# Designing a minibinder for polyhydroxyalkanoic acid synthase

The target is a Myxococcota protein annotated as polyhydroxyalkanoic acid synthase, and the sequence here may be a single domain of it. Its binding site combines a largely hydrophobic strand surface with neighbouring helices and loops, which carry both nonpolar and charged side chains.

Target sequence: MGLKHEIHHGLEPDLAKKAIDKAMEAYSARFADYNPRFEWKSDSRGELGFKAKGVTVDGSIEIVGSKILVDLDVPFLLRVFKGKAMDVIDREVKKWVEKARNGEI

Starting binder, a helical protein of 86 residues: MSKKEEEEIVEEILRILDKLERAVVYGEDPPSLIPLMVRFLANLLRLFKDFPDLMREYEKLLDKYPDDPEKFIKEFEKLLRKFFGN

The predicted pose of the binder on its target:
Amino acid sequence: MGLKHEIHHGLEPDLAKKAIDKAMEAYSARFADYNPRFEWKSDSRGELGFKAKGVTVDGSIEIVGSKILVDLDVPFLLRVFKGKAMDVIDREVKKWVEKARNGEI
Amino acid sequence: MSKKEEEEIVEEILRILDKLERAVVYGEDPPSLIPLMVRFLANLLRLFKDFPDLMREYEKLLDKYPDDPEKFIKEFEKLLRKFFGN
């Protein structure tokens, strides 16, 4: 059980969801060799992850009101990198939120 | 594993550590960080199978630098070079 990272988005719900879809589409195209996956499990919550050589990193992303909640399940042997990995996700989500706000998606 | 395979895995880990350090310290290519972490662990697990002493030292470094990935990377690079004679 981990605490989720919160990112304010300030978008209409459909646009926030589109921003996440576009982010995941771009990421999956670039990193196809890592078998990326993303699937909405409800109208507002998606599960994501990728796998290579028997190693997995999984996570979730959820839209709740004006916030995007992110959780990342990092392997224990990689725990030293979890904070930095979350910083990267924070920056990437904010980038796509801003693109959506500016009509660039 | 053979000595040749061992050397190839160690060299790959060192290349990944350089990229991880660049991502962590300089913010180079941020989307690549998580894929690099996956490659890193995949190669480490191959070494740990044959070198349990290395796994124990790796875990000691994790405990010593739990919130300092830059220092962890630098110290693990030194450990690898000493352990495998590079």

All structures and binding effects described here are computed predictions, not measurements. Each design makes one replacement in the reference, meaning the best binder so far, which is initially the starting sequence.

## Helices 1 and 2 of the binder

Q: Binder Leu41, in helix 2, rests against target Val55, Pro75, Leu77 and Leu78. Is it correct that changing leucine 41 to phenylalanine outperforms the reference?

A: No, predicted binding is on par. The ring meets the same target residues, suggesting that this patch accepts a larger hydrophobic group without rewarding it. Leucine stays.

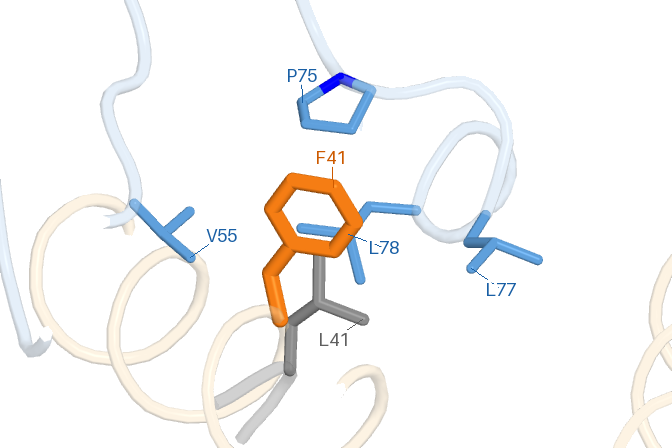
Leucine 41 (gray, old) to phenylalanine (orange, new), with target Val55, Pro75, Leu77 and Leu78 in blue. Dashes in these pictures mark polar contacts in a single prediction; the text follows the consensus of the predictions, so the two can differ.

Q: Binder Pro30 begins helix 2 and lies against target Val88. Does changing proline 30 to alanine raise binding?

A: It doesn't; modelled binding is flat. Alanine only grazes Val88, so the proline's packing there appears dispensable. The replacement is not kept.

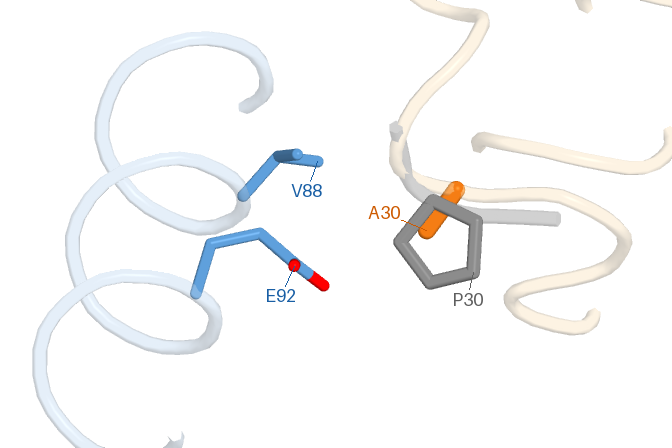
Proline 30 to alanine, with target Val88 and Glu92.

Q: Binder Leu20, in helix 1, just brushes target Phe81. Does changing leucine 20 to valine tend to improve or spoil binding?

A: It seems to do neither in the prediction. Valine settles against Phe81, while binder Val24 loses its contact with that ring, so gains and losses may cancel. The reference stands.

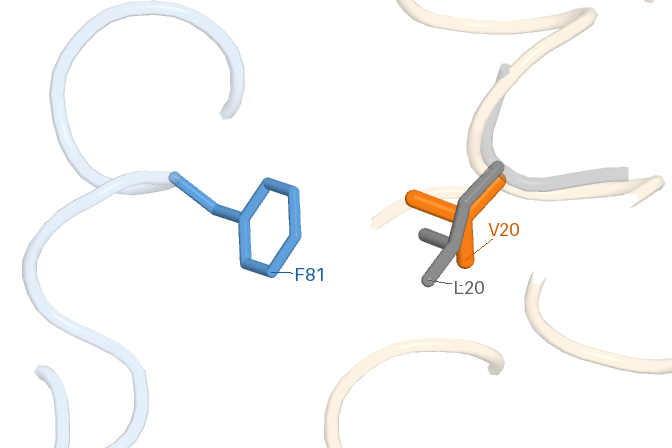
Leucine 20 to valine, with target Phe81.

Q: Binder Val24, in helix 1, touches target Phe81 and makes a backbone hydrogen bond to target Lys84. Does changing valine 24 to aspartate leave less affinity?

A: No, predicted affinity is about the same. A salt bridge with Lys84 takes the place of the old contacts and plausibly makes up for them. Valine stays.

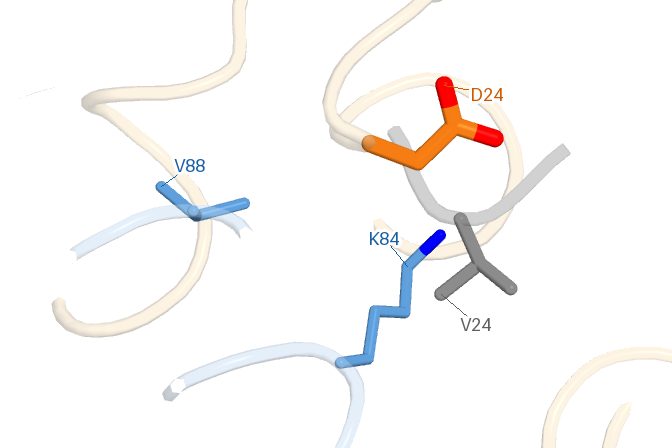
Valine 24 to aspartate, with the old binder overlaid on the new pose beside target Lys84 and Val88.

Q: Binder Leu45, in helix 2, skims target Val55 and Leu77. Is it correct that changing leucine 45 to serine beats the reference?

A: No, computed performance is level. Serine makes no lasting target contact, which suggests that the leucine's glancing contacts contribute little. The reference is unchanged.

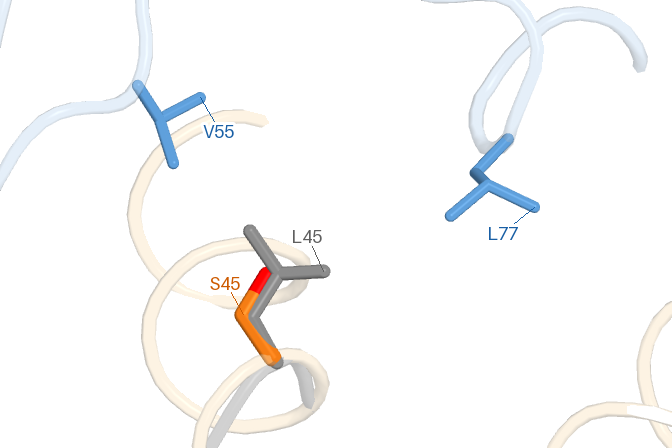
Leucine 45 to serine, with target Val55 and Leu77.

Q: Binder Lys3, early in helix 1, has no consistent contact with the target. Does changing lysine 3 to glutamate raise binding?

A: It doesn't; predicted binding is flat. Glutamate also stays out of contact, so the charge reversal is probably too remote to matter. Lysine stays.

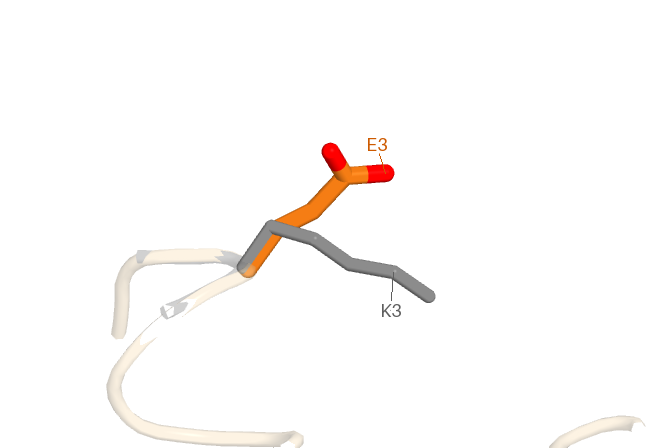
Lysine 3 to glutamate, with no target residue close enough to show.

Q: Binder Ala23, in helix 1, lightly touches target Lys84. Does changing alanine 23 to glutamate tend to help or harm binding?

A: Neither, according to the prediction. Glutamate also only brushes Lys84 and forms no salt bridge, so a nearby opposite charge is apparently not enough. Alanine stays.

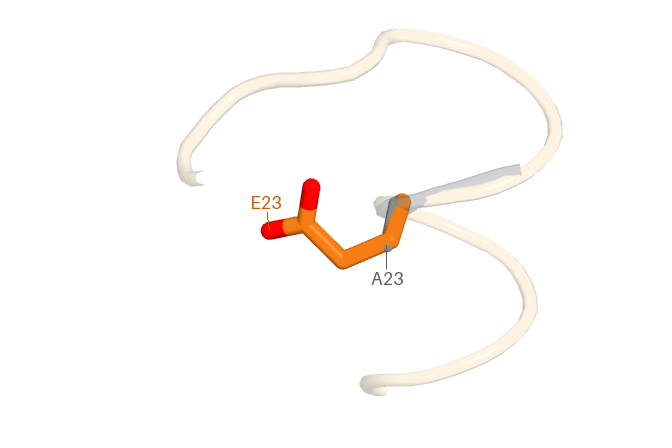
Alanine 23 to glutamate, shown without target residues.

## The target's loop and hydrophobic surface around Phe81

Q: Binder Leu62, in helix 3, sits against target Leu77, Arg79 and Val80. Does changing leucine 62 to tyrosine leave less affinity?

A: No, expected affinity is much the same. Tyrosine keeps the Arg79 and Val80 contacts and hydrogen bonds to the Leu77 backbone. However, binder Asp63 loses its salt bridge to Arg79 and binder Phe72 leaves target Phe81, perhaps offsetting the new bond. Leucine stays.

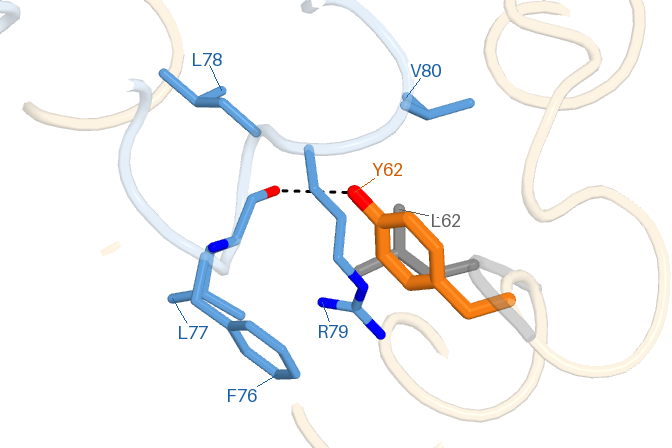
Leucine 62 to tyrosine, with target Phe76, Leu77, Leu78, Arg79 and Val80.

Q: Binder Ile34, in helix 2, nestles among target Phe50, Ala85 and Ile89. Is it correct that changing isoleucine 34 to asparagine outperforms the reference?

A: No, it is predicted to underperform by a wide margin. Asparagine still meets Phe50 and Ala85 but loses Ile89, and binder Leu33 and Val38 also lose some packing. The likely cost is burying a polar amide, which must shed water among side chains that cannot replace its hydrogen bonds. Isoleucine stays.

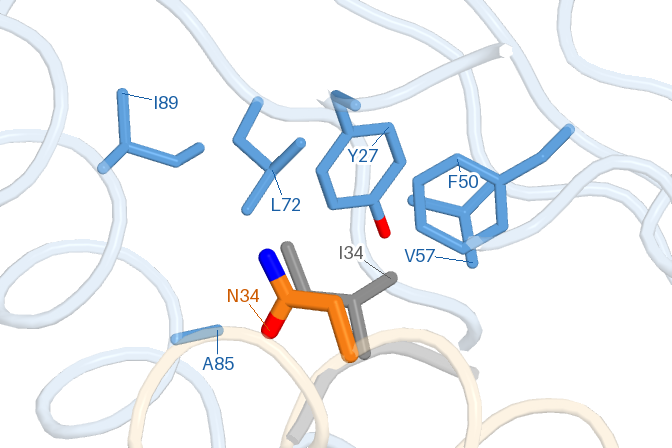
Isoleucine 34 to asparagine, with target Tyr27, Phe50, Val57, Leu72, Ala85 and Ile89.

Q: Binder Leu33, in helix 2, lies along target Lys84, Ala85 and Val88. Does changing leucine 33 to tyrosine raise binding?

A: It doesn't; computed binding holds level. Tyrosine keeps those partners and adds target Phe81, while binder Ala23 gains a backbone hydrogen bond to Lys84. Binder Val24 loses Phe81, so the packing seems mostly redistributed. The reference stands.

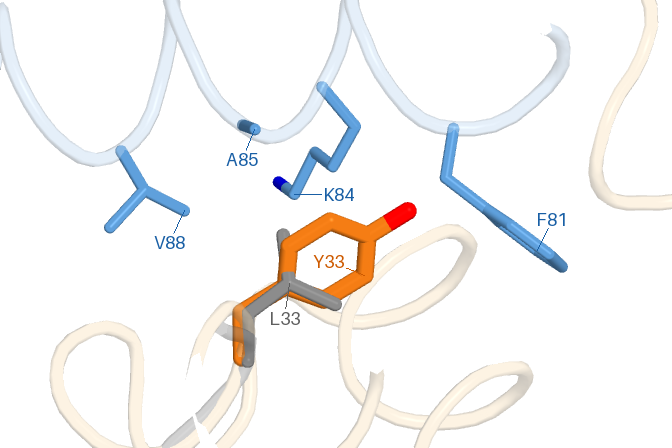
Leucine 33 to tyrosine, with target Phe81, Lys84, Ala85 and Val88.

Q: Binder Tyr65, in the loop after helix 3, grazes target Val80. Does changing tyrosine 65 to phenylalanine tend to improve or spoil binding?

A: It is predicted to do neither. The contact remains marginal, and the hydroxyl appears unimportant to the interface. Tyrosine stays.

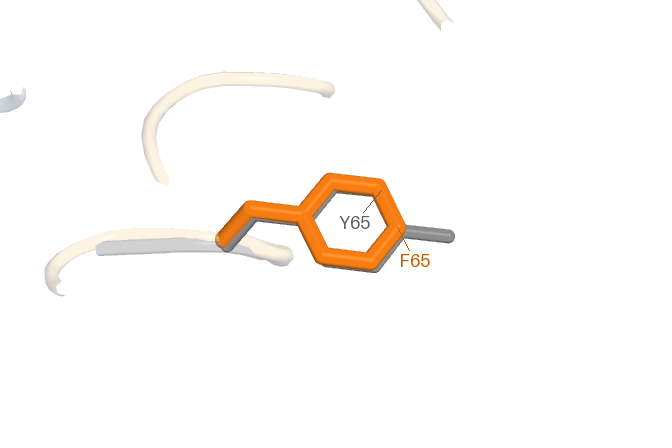
Tyrosine 65 to phenylalanine, with no target residue near enough to draw.

Q: Binder Met37, in helix 2, fits against target Leu78, Phe81 and Ala85. Does changing methionine 37 to glutamate leave less affinity?

A: Yes, predicted affinity is lower. Glutamate reaches Leu78 and Phe81 but not Ala85. This nonpolar patch probably suits methionine's oily chain better than a carboxylate, which is costly to remove from water. Methionine stays.

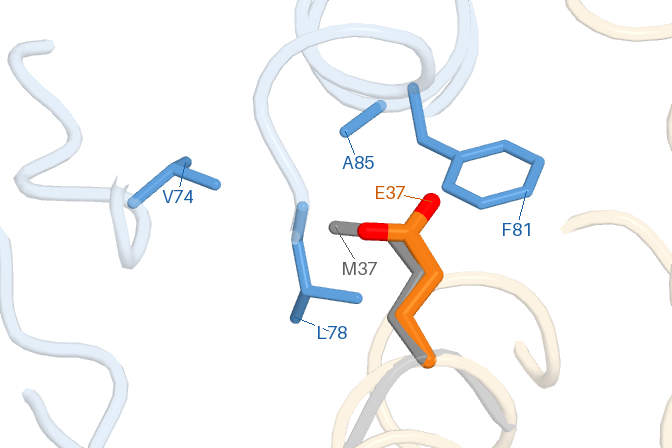
Methionine 37 to glutamate, with target Val74, Leu78, Phe81 and Ala85.

## Helix 2 and its flanks, from target Tyr34 to Phe81

Q: Binder Ala42, in helix 2, leans on Lys53 in a target loop. Is it correct that changing alanine 42 to glycine outperforms the reference?

A: Yes, it is predicted to bind better and becomes the reference. Glycine only brushes target Lys53 and Val55, while binder Pro35 loses target Tyr27 and binder Val38 loses target Tyr34. These contacts do not explain the gain. Removing the methyl group might ease crowding against the loop, although glycine usually destabilizes a helix.

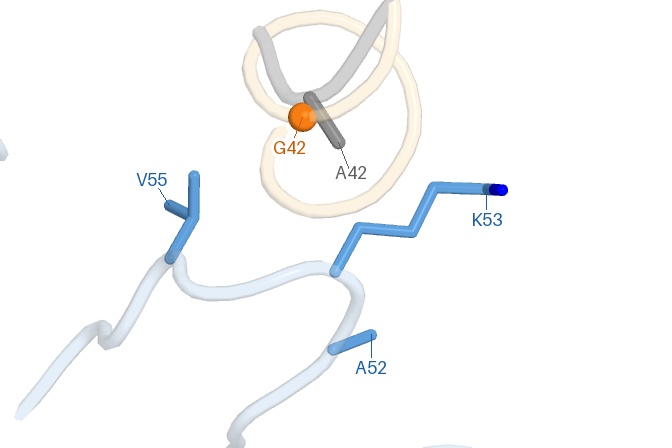
Alanine 42 to glycine, with target Ala52, Lys53 and Val55.

Q: Binder Pro35, in helix 2, now touches target Phe31, Tyr34 and Phe50. Does changing proline 35 to arginine raise binding?

A: It doesn't; it lowers predicted binding sharply. Arginine keeps Phe31 and Tyr34, forms a salt bridge with target Asp33 and hydrogen bonds to the backbone of target Arg30. However, it gives up Phe50, binder Asp29 loses its salt bridge to Arg30, and binder Pro31 leaves target Tyr27 and Phe31. The new polar bonds apparently cannot repay the disruption around this aromatic cluster. The replacement is dropped.

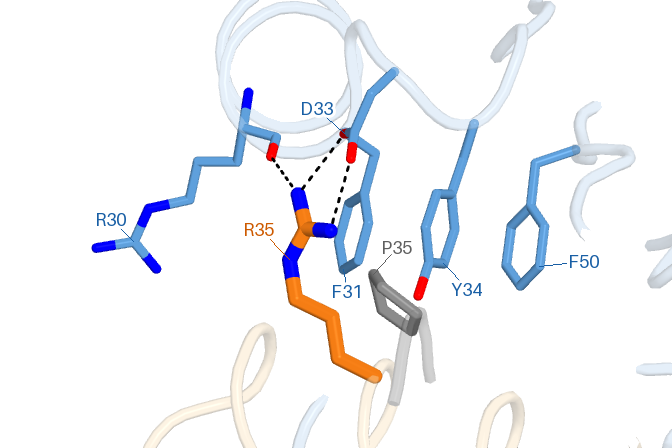
Proline 35 to arginine, with target Arg30, Phe31, Asp33, Tyr34 and Phe50.

Q: Binder Leu41 still rests on target Val55, Pro75, Leu77 and Leu78. Does changing leucine 41 to methionine tend to improve or spoil binding?

A: It tends to spoil modelled binding. Methionine keeps the same partners, but binder Ile34 loses target Val57 and binder Pro35 loses target Phe50. Since phenylalanine is tolerated here in the starting binder, the trouble may be methionine's flexible, unbranched shape rather than its size. Leucine stays.

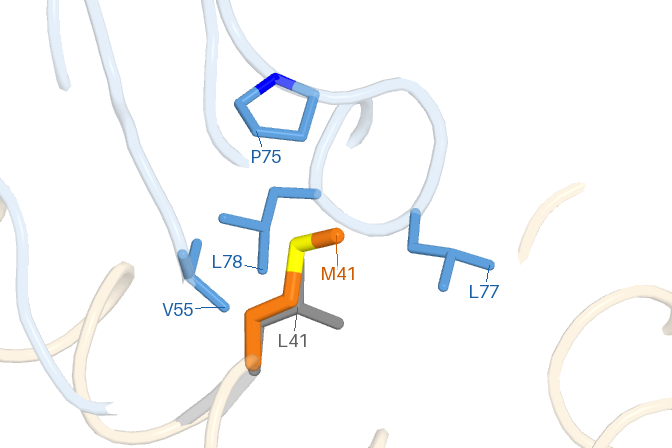
Leucine 41 to methionine, with target Val55, Pro75, Leu77 and Leu78.

Q: Binder Leu20, in helix 1, remains in faint contact with target Phe81. Does changing leucine 20 to glutamine leave less affinity?

A: Yes, it is expected to retain less. Glutamine lies against Phe81, but binder Val24, Pro30 and Leu33 lose target Phe81, Arg91 and Ala85, respectively. Valine causes similar shifts in the starting binder without penalty, so contacts alone explain little. A polar side chain may be less able to support the binder's own packing. Leucine stays.

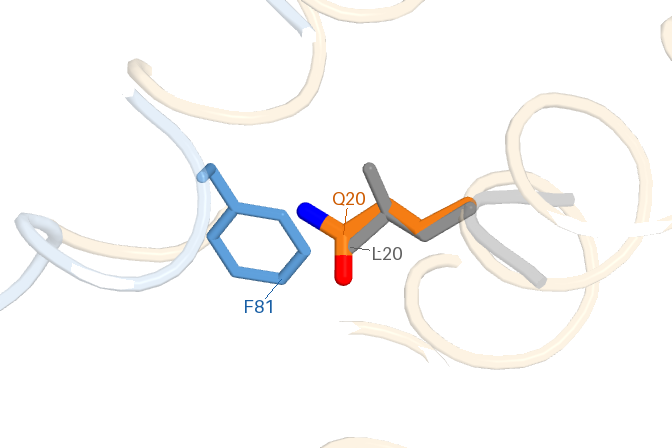
Leucine 20 to glutamine, with target Phe81.

Q: Binder Pro35 faces target Phe31, Tyr34 and Phe50. Is it correct that changing proline 35 to phenylalanine outperforms the reference?

A: Yes, predicted binding improves, and this design, which also carries Gly42, becomes the reference. Phenylalanine keeps the same aromatic partners. Binder Val38 gains target Phe50 and binder Arg39 gains target Ala52, while binder Ile34 trades target Val57 and Ile89 for Val88. A neutral aromatic ring probably fills the cluster better than proline, without arginine's charge.

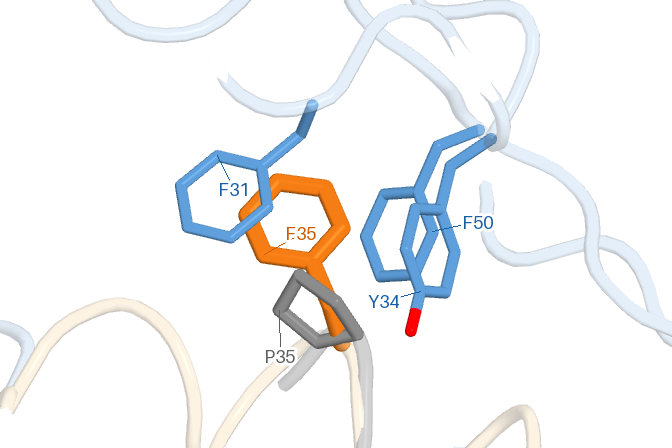
Proline 35 to phenylalanine, with target Phe31, Tyr34 and Phe50.

Q: Binder Phe72, in helix 4, touches target Val80 in this reference. Does changing phenylalanine 72 to valine raise binding?

A: It doesn't; computed binding is flat. Valine still meets Val80, binder Pro69 joins it there, and binder Glu59 reaches target Leu77. The large ring seems unnecessary for this contact. The reference stands.

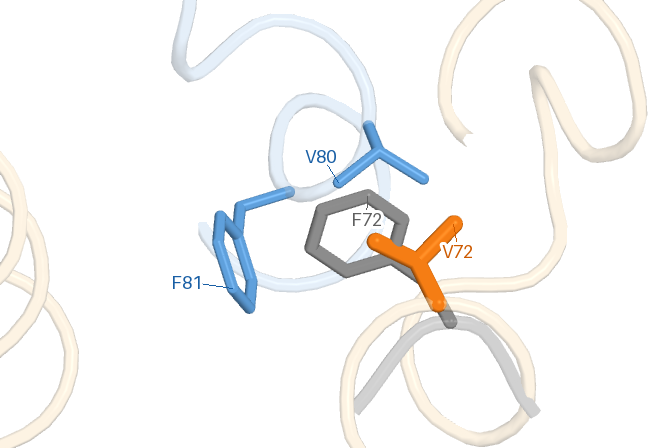
Phenylalanine 72 to valine, with target Val80 and Phe81.

## The whole interface

The best design carries alanine 42 to glycine and proline 35 to phenylalanine. It is predicted to bind better than the starting binder, and its interface is modelled with confidence.

Final sequence: MSKKEEEEIVEEILRILDKLERAVVYGEDPPSLIFLMVRFLGNLLRLFKDFPDLMREYEKLLDKYPDDPEKFIKEFEKLLRKFFGN

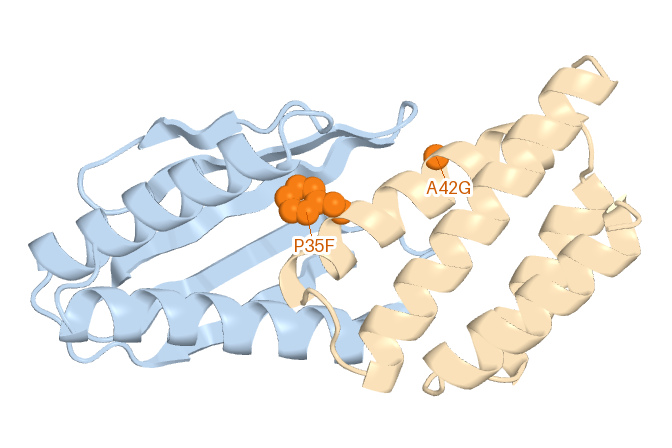
The final complex, with the target in pale blue, the binder in pale orange and the side chains that differ from the start as orange spheres.

The predictions favor a binder whose helix 2 presents a well-fitted hydrophobic face. Binder Ile34 lies against target Phe50 and Ala85, and binder Phe35 meets the aromatic cluster of target Phe31, Tyr34 and Phe50. Binder Met37 covers target Leu78 and Phe81, while leucine at binder position 41 fits target Val55, Pro75, Leu77 and Leu78, with phenylalanine tolerated in the starting binder. Glycine is favored over alanine at binder position 42, beside the target's Lys53 loop, and a nonpolar residue is favored at binder position 20.

Binder positions 3, 23, 24, 30, 33, 45, 62, 65 and 72 accept the replacements tried with little predicted change, even where a salt bridge or hydrogen bond is added. The predictions argue against asparagine at binder position 34 and arginine at 35 most strongly, followed by glutamate at 37, glutamine at 20 and methionine at 41. Overall, they favor keeping polar and charged groups off the central face and matching its nonpolar side chains to the target's shape.